# Shaping a minibinder against a DNA repair methyltransferase

A phenylalanine on a strand, just after two aspartates in a loop, marks this site on methylated-DNA--[protein]-cysteine S-methyltransferase from Pseudomonadota. Our 78-residue binder addresses it with its second and third helices.

Target: MEQYDAIVPAAFGAVGIQTKDDFLIGISLLVGSHAEKRSSDIFTQSVVSQVARYLKAPHNHMQVPFAVSGTHFQKRVWQAIAAIPSGKVLTYSELAAKVGSGPRAVANACGANHIPLFVPCHRVVAKNGLGGFMQGTEGGLAIKQWLLSHEKTHA

Starting binder: SDNFTPEENRAKALAIMERLKPKFKRAFKLPKRIRSQAKLYERVLNGRVQRYMKAGKFKGARKVAERIEEYLDDLMGN

The two are predicted to dock like this:
């Protein structure tokens, strides 16, 4: 289902936002041209504002209540990722050490992230390169590089 | 089972809201990141859940309250 409650334009394309009952439930990073979509819902407007501020100035704090499906392990990993500051990165091995697990397990949890940006899995990288992003979706690594460059340029 | 009457859903929602009180008190004594996130879930409790309760939408109130409890427990490492 690709129906979004709001769509925010971005340099790489757009950010699609899904909310329910005042929880953030989905973020999609979209390539290509997408028309802006506004929302009359106050909570969704708050999410839109935070995304727009991040796209302008990436060190602004982004924090919302989120309600995404996942195992207890996945949620522990996502919580650890959420602690990575803009402009900083961790390797998969470093993240794994923080949660008491292995790099492959945390990489799988990164790939299962339903709310990129707010859980900033783009900030988790391999020792020798970017690693994966958006489960190999075409254009995904270009967006990851854009996000990291965006955060570095405005550091 | 999820075949509760409106009265049962109301009672369950209220019970969860009571369980959340001490959990929020504990969360608010933890480091800033946890406190800040817990405050966001408290806003959902005071907003969405209360609006559902006032509208008689007790199944919705119960389900949102259950979600708050699940994520607050995860946040505090339970």
């Amino acid at each position: 289902m690709e129906q979004y409650d709001a769509i925010v334009p971005a340099a790489f394309g757009a950010v699609g936002i899904q909310t329910k009952d005042d929880f953030l439930i989905g973020i999609s990073l979209l390539v290509g041209s997408h028309a802006e979509k506004r929302s009359s819902d106050i909570f969704t407007q708050s999410v839109v504002s935070q995304v727009a501020r991040y796209l302008k100035a990436p060190h602004n704090h982004m924090q919302v209540p989120f309600a995404v499906s996942g195992t207890h392990f996945q949620k522990r990993v996502w919580q650890a990722i959420a602690a990575i500051p803009s402009g900083k990165v961790l390797t998969y091995s470093e993240l794994a050490a923080k949660v008491g697990s292995g790099p492959r397990a945390v990489a799988n949890a990164c790939g299962a992230n339903h709310i990129p940006l707010f859980v900033p899995c783009h900030r988790v990288v391999a020792k020798n390169g970017l690693g994966g992003f958006m489960q190999g979706t075409e254009g995904g690594l270009a967006i990851k590089q854009w996000l990291l460059s965006h955060e570095k340029t405005h550091a | 089972s999820d075949n509760f009457t409106p009265e049962e859903n109301r009672a369950k929602a209220l019970a969860i809201m009571e369980r959340l009180k001490p959990k929020f008190k504990r969360a608010f004594k933890l480091p800033k990141r946890i406190r800040s996130q817990a405050k966001l879930y408290e806003r959902v409790l005071n907003g969405r859940v209360q609006r559902y309760m006032k509208a008689g939408k007790f199944k919705g109130a119960r389900k949102v309250a259950e979600r708050i409890e699940e994520y607050l427990d995860d946040l505090m490492g339970n």

All structures and outcomes here are computed, with each effect judged by comparing predicted interfaces, and nothing is measured.

Binder helix 2 runs past the target's D21, D22 and F23 and its Q63–P65 loop segment, while helix 3 reaches the target helix bearing H72 and K75. Mutations are always in the binder. Each candidate is compared with the parent, the best design so far.

## R48A and R67K

With R48A and R67K, the candidate scores far below the parent. In helix 2, R48 lies against the target's D21 and D22, forming a salt bridge with D22; in helix 3, R67 rests on target F23. Alanine cannot keep that bridge, a plausible cost, but no reliable pose emerges to show the new contacts.

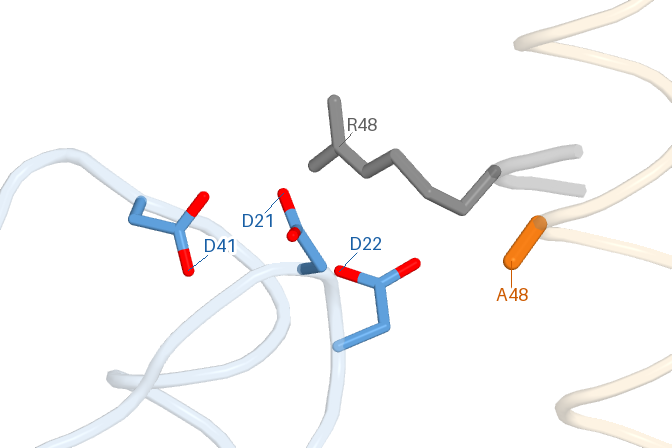
R48A near target D21 and D22, with the old side chain gray, the new one orange and target residues blue. Throughout, dashed lines are the polar contacts of just the one model drawn; a bond that most other predictions lack is treated as absent in the text.

## S36W, L40I and D74Y

Predicted binding is weaker with S36W, L40I and D74Y. W36 settles against target Q63, which serine only grazes, but I40 loses leucine's contact with target V64. Y74 trades a hydrogen bond to target H72 and a salt bridge to K75 for packing on F66, V68, W78 and Q79. Even with further contacts gained elsewhere, the added packing evidently does not compensate.

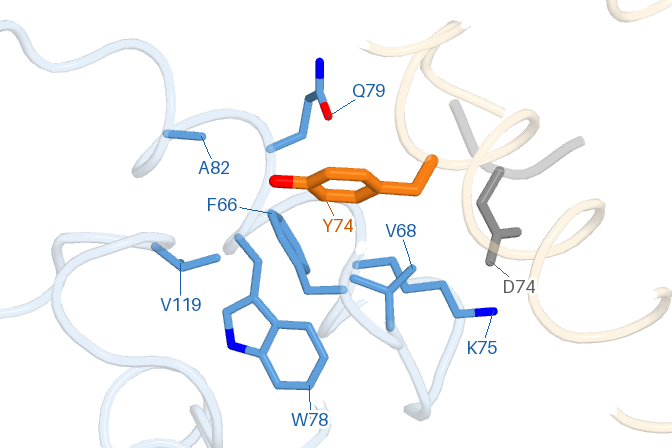
D74Y among target F66, V68, K75, W78 and Q79.

## L40A, Y41L and L75Y

Together, L40A, Y41L and L75Y are expected to hurt. The parent's L40 covers target Q63, V64 and P65, its Y41 lies on F23 and P65, and its L75 just brushes Q79. The candidate's placement is uncertain, but shrinking two neighbors in helix 2 probably thins the hydrophobic contact around target P65.

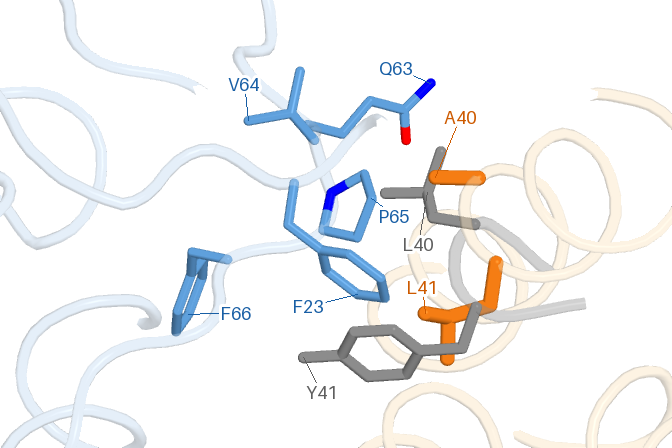
L40A and Y41L beside target F23 and Q63–F66.

## R33F and L40I

The R33F and L40I candidate scores below the parent and has no dependable pose. R33 originally rests on the target's helical A82 and A83, where a rigid ring may fit less easily than a flexible chain. Isoleucine's branching next to the backbone could also disturb the packing at position 40.

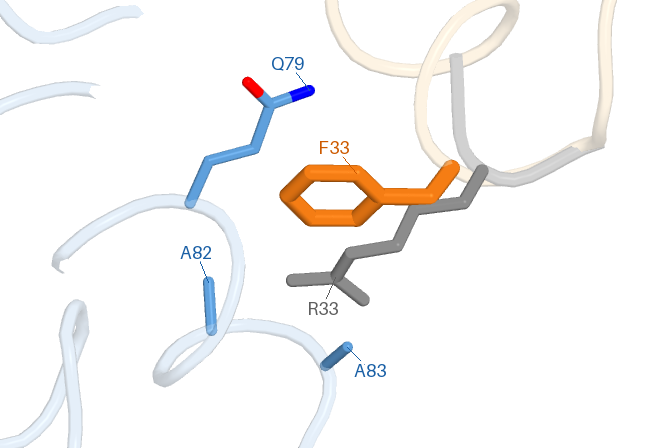
R33F near target Q79, A82 and A83, with the variant overlaid on the parent's pose.

## R33I and Q37E

Combining R33I with Q37E is predicted to destabilize the complex greatly. Besides changing the residue on target A82 and A83, it replaces Q37, which hydrogen-bonds to the backbone of target V64. Glutamate could bring an unpaired charge against that loop, although the model is too uncertain to show this.

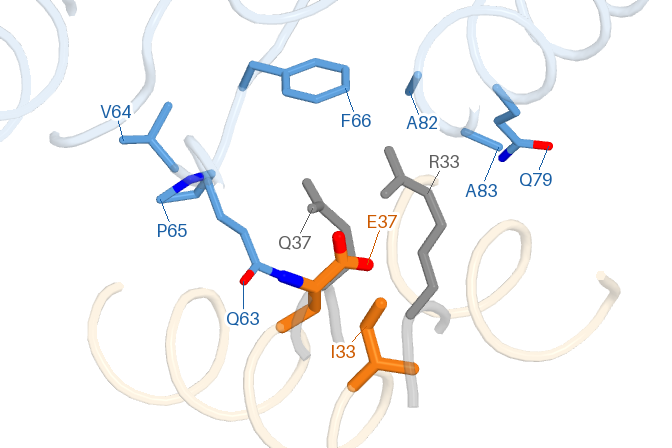
Q37E and R33I with target Q63–F66, A82 and A83.

## Y41R, V64T and E70Q

Predicted binding is sharply reduced by Y41R, V64T and E70Q. In the parent, Y41 covers target F23 and P65, the binder's V64 touches target D21, and E70 pairs with target K75. The mutations put charge on a hydrophobic patch and neutralize a salt-bridge partner. Either could matter, and no convincing pose remains.

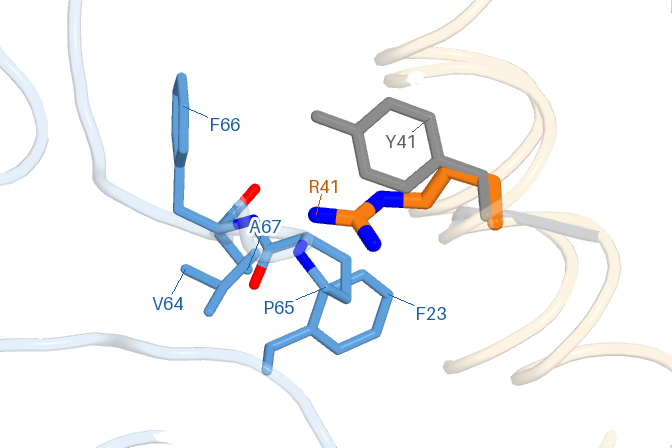
Y41R near target F23 and P65, with the variant superimposed on the parent's pose.

## V44L and Y52H

V44L with Y52H scores far below the parent. V44 sits against target F23 and P65, while Y52 both touches and hydrogen-bonds to target D21. Leucine may crowd the first spot and histidine may fall short of the second, but the candidate cannot be placed reliably.

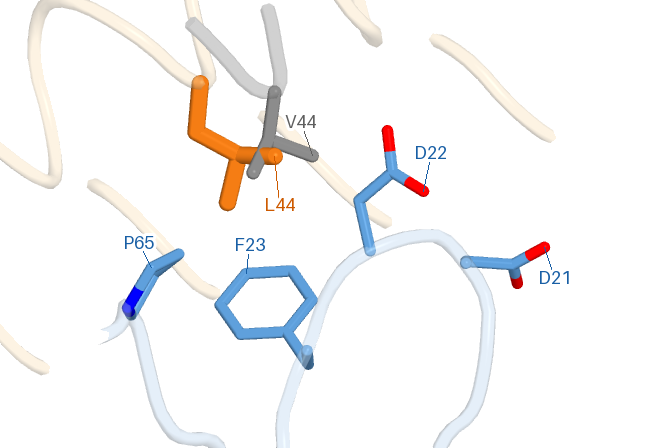
V44L beside target D21, D22, F23 and P65.

## S36L and R48Y

The pair S36L and R48Y is expected to hurt badly. S36 has little contact to lose at target Q63, whereas R48 supplies a positive charge beside target D21 and D22. The new geometry is unresolved, but tyrosine, like alanine earlier, cannot form the salt bridge.

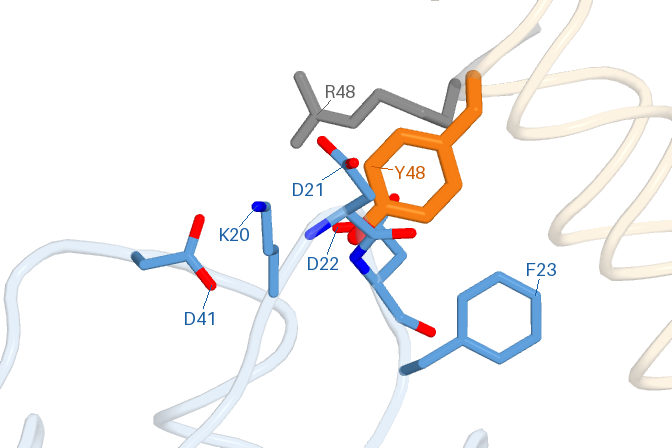
R48Y near target D21, D22 and F23, with the variant overlaid on the parent's pose.

## S36A and L40Y

With S36A and L40Y, predicted binding is much weaker. Serine to alanine is a small change at the edge of the interface, so suspicion falls on the tyrosine, which may be too bulky for leucine's place on target Q63–P65. There is no trustworthy pose to confirm that.

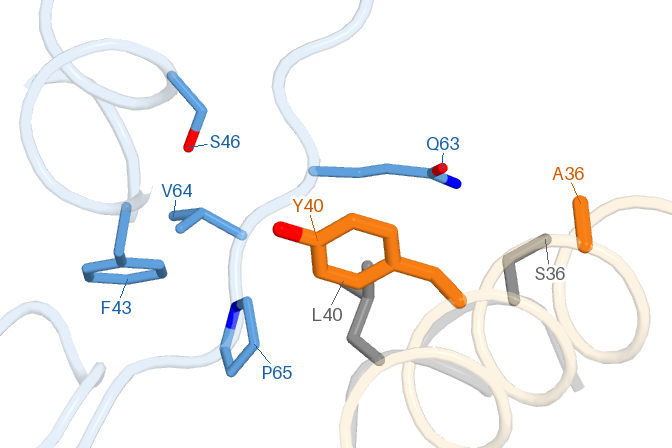
L40Y and S36A beside target Q63, V64 and P65.

## L40F and L75M

L40F and L75M also give a candidate that scores far below the parent, with its placement uncertain. L75 in helix 3 only skims target Q79, while L40 is well engaged with target Q63–P65. Phenylalanine keeps position 40 hydrophobic, so shape may matter there as well.

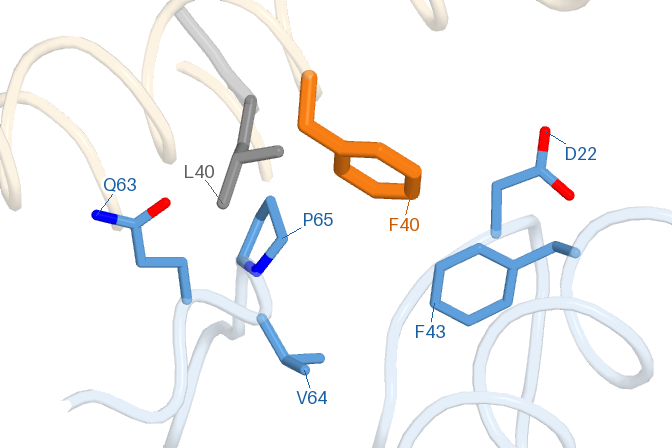
L40F next to target Q63, V64 and P65.

## S36R, Q37M and Y71Q

Predicted binding is greatly improved by S36R, Q37M and Y71Q. R36 now lies against target Q63. M37 gives up the hydrogen bond to the target backbone and packs on Q63 and F66, while Q71 keeps tyrosine's contact with target A67 and adds F66. Elsewhere, binder V44, R67 and I68 gain contacts with target D22, A67 and F23, respectively.

Flexible side chains may follow this loop more closely, though no single mutation can take the credit. All three carry forward into the new parent.

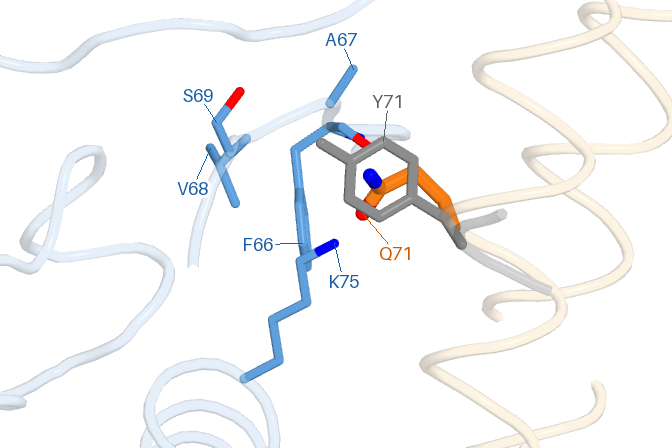
Y71Q beside target F66, A67 and V68.

## Y41I and E70Y

Against this new parent, Y41I with E70Y is predicted to destabilize the complex severely. Y41 now hydrogen-bonds to the backbone of target F66 as well as covering F23 and P65, and E70 still pairs with target K75. Neither replacement can reproduce those polar interactions, a likely cost, though the candidate has no clear pose.

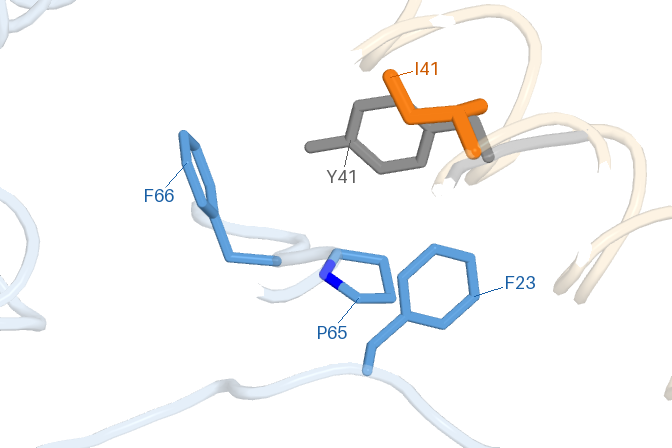
Y41I near target F23, P65 and F66, with the variant superimposed on the parent's pose.

## R48M, R51K and D74T

The R48M, R51K and D74T candidate scores far below the parent. Both arginines form salt bridges with target D22, and D74 forms one with target K75. Methionine removes a charge from the acidic loop and lysine offers fewer hydrogen bonds than arginine. Without a reliable pose, their share of the loss cannot be separated from threonine's.

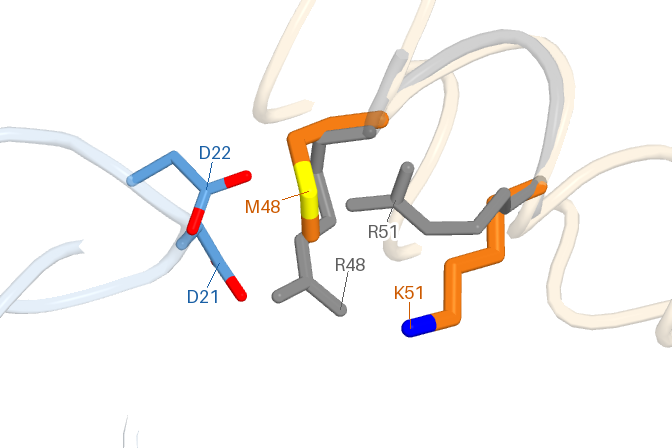
R48M and R51K facing target D21 and D22, with the variant overlaid on the parent's pose.

## R36A and Y41F

Predicted binding is reduced with R36A and Y41F. A36 hardly reaches target Q63, where arginine packs. F41 stays on target F23 and P65 but, lacking the hydroxyl, loses the hydrogen bond to the F66 backbone. Binder V64 also loses contact with target F23. The ring seems sufficient for local packing, while the hydroxyl, the long chain at 36, or both add something more.

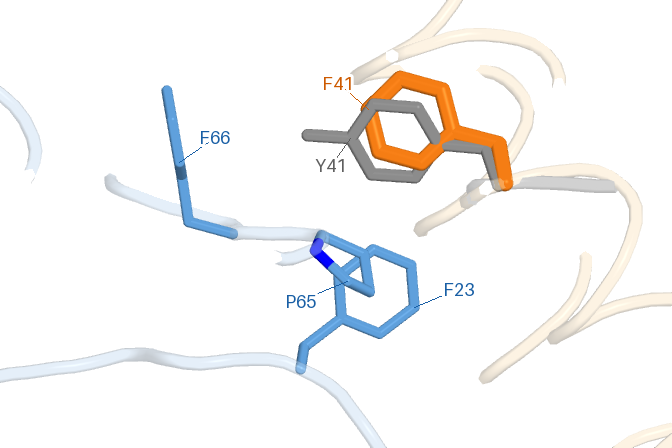
Y41F against target F23, P65 and F66.

## G60A and D74A

With G60A and D74A, predicted binding is stronger. Position 60 has no consistent target contact before or after. A74 still touches target K75 but loses the salt bridge, along with a backbone hydrogen bond to Q79. Binder L75 now packs on target Q79, while V44 leaves target D22.

The contacts do not readily explain the gain. Alanine favors helices more than glycine or aspartate does, so a steadier helix 3 is one possibility. Both mutations pass into the new parent.

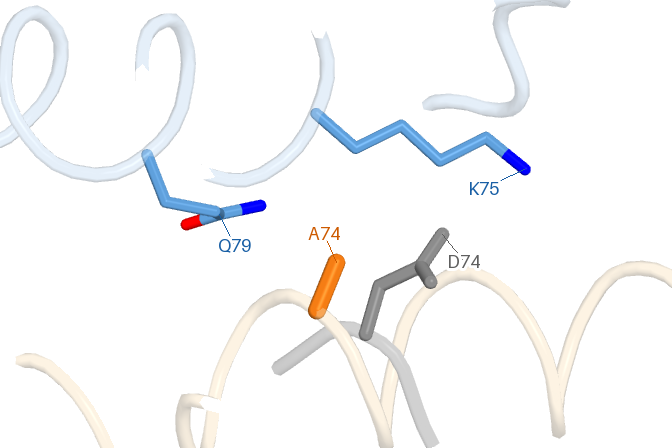
D74A beside target K75 and Q79.

## L40A, Y41M and Y52L

Introducing L40A, Y41M and Y52L is expected to hurt considerably. Alanine offers little of L40's coverage of target Q63–P65. Methionine and leucine lack the hydroxyls with which Y41 and Y52 bond to the target's F66 backbone and D21. These losses could account for the result, though the candidate's position is uncertain.

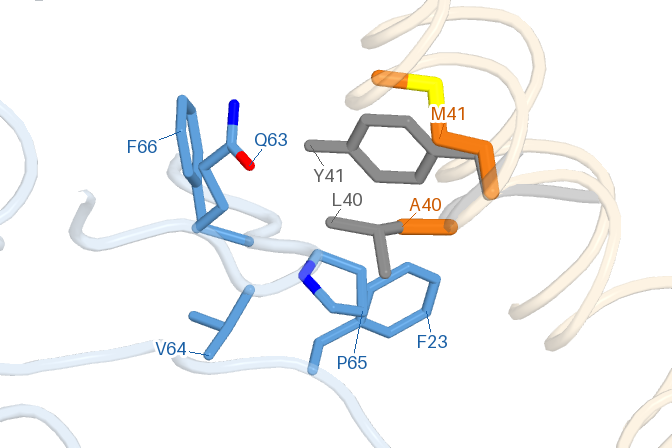
Y41M and L40A near target F23 and Q63–F66, with the variant superimposed on the parent's pose.

## The resulting design and what the target wants

The best design carries S36R, Q37M, G60A, Y71Q and D74A. It scores far above the start, and its interface is predicted with confidence.

Final binder: SDNFTPEENRAKALAIMERLKPKFKRAFKLPKRIRRMAKLYERVLNGRVQRYMKAGKFKAARKVAERIEEQLDALMGN

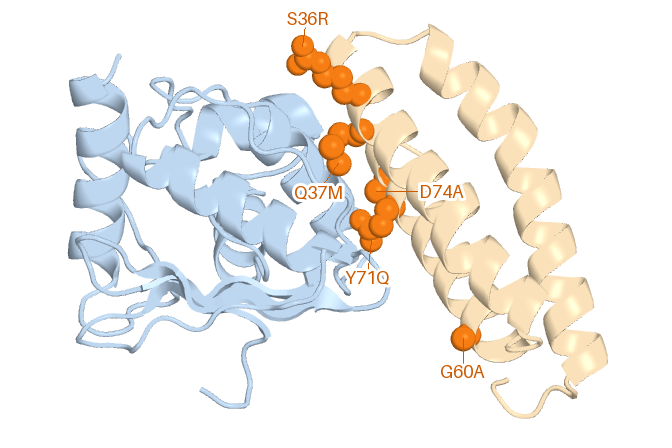
The whole final complex, with the target pale blue, the binder pale orange and side chains that differ from the start as orange spheres.

The predictions favor a hydrophobic center on the target's F23 and Q63–F66: leucine at binder position 40, tyrosine at 41 with its hydroxyl reaching the F66 backbone, and compact valine at 44. Binder V64, R67 and I68 add packing on target F23. Along the target's Q63–V68 loop, they favor the flexible combination of R36, M37 and Q71, with Q71 hydrogen-bonding to the V68 backbone in the final model.

At the target's acidic D21 and D22, the preferred partners are arginines at 48 and 51 and a hydrogen-bonding tyrosine at 52. Binder E70 pairs with target K75, but a second acid at 74 appears dispensable, since alanines at 60 and 74 together score better.

The changes to avoid are reshaping L40, replacing Y41, and stripping the charge from R48 or E70. Every candidate containing one of these scores below its parent, but mutations always came in groups, so each preference for a single position remains an inference.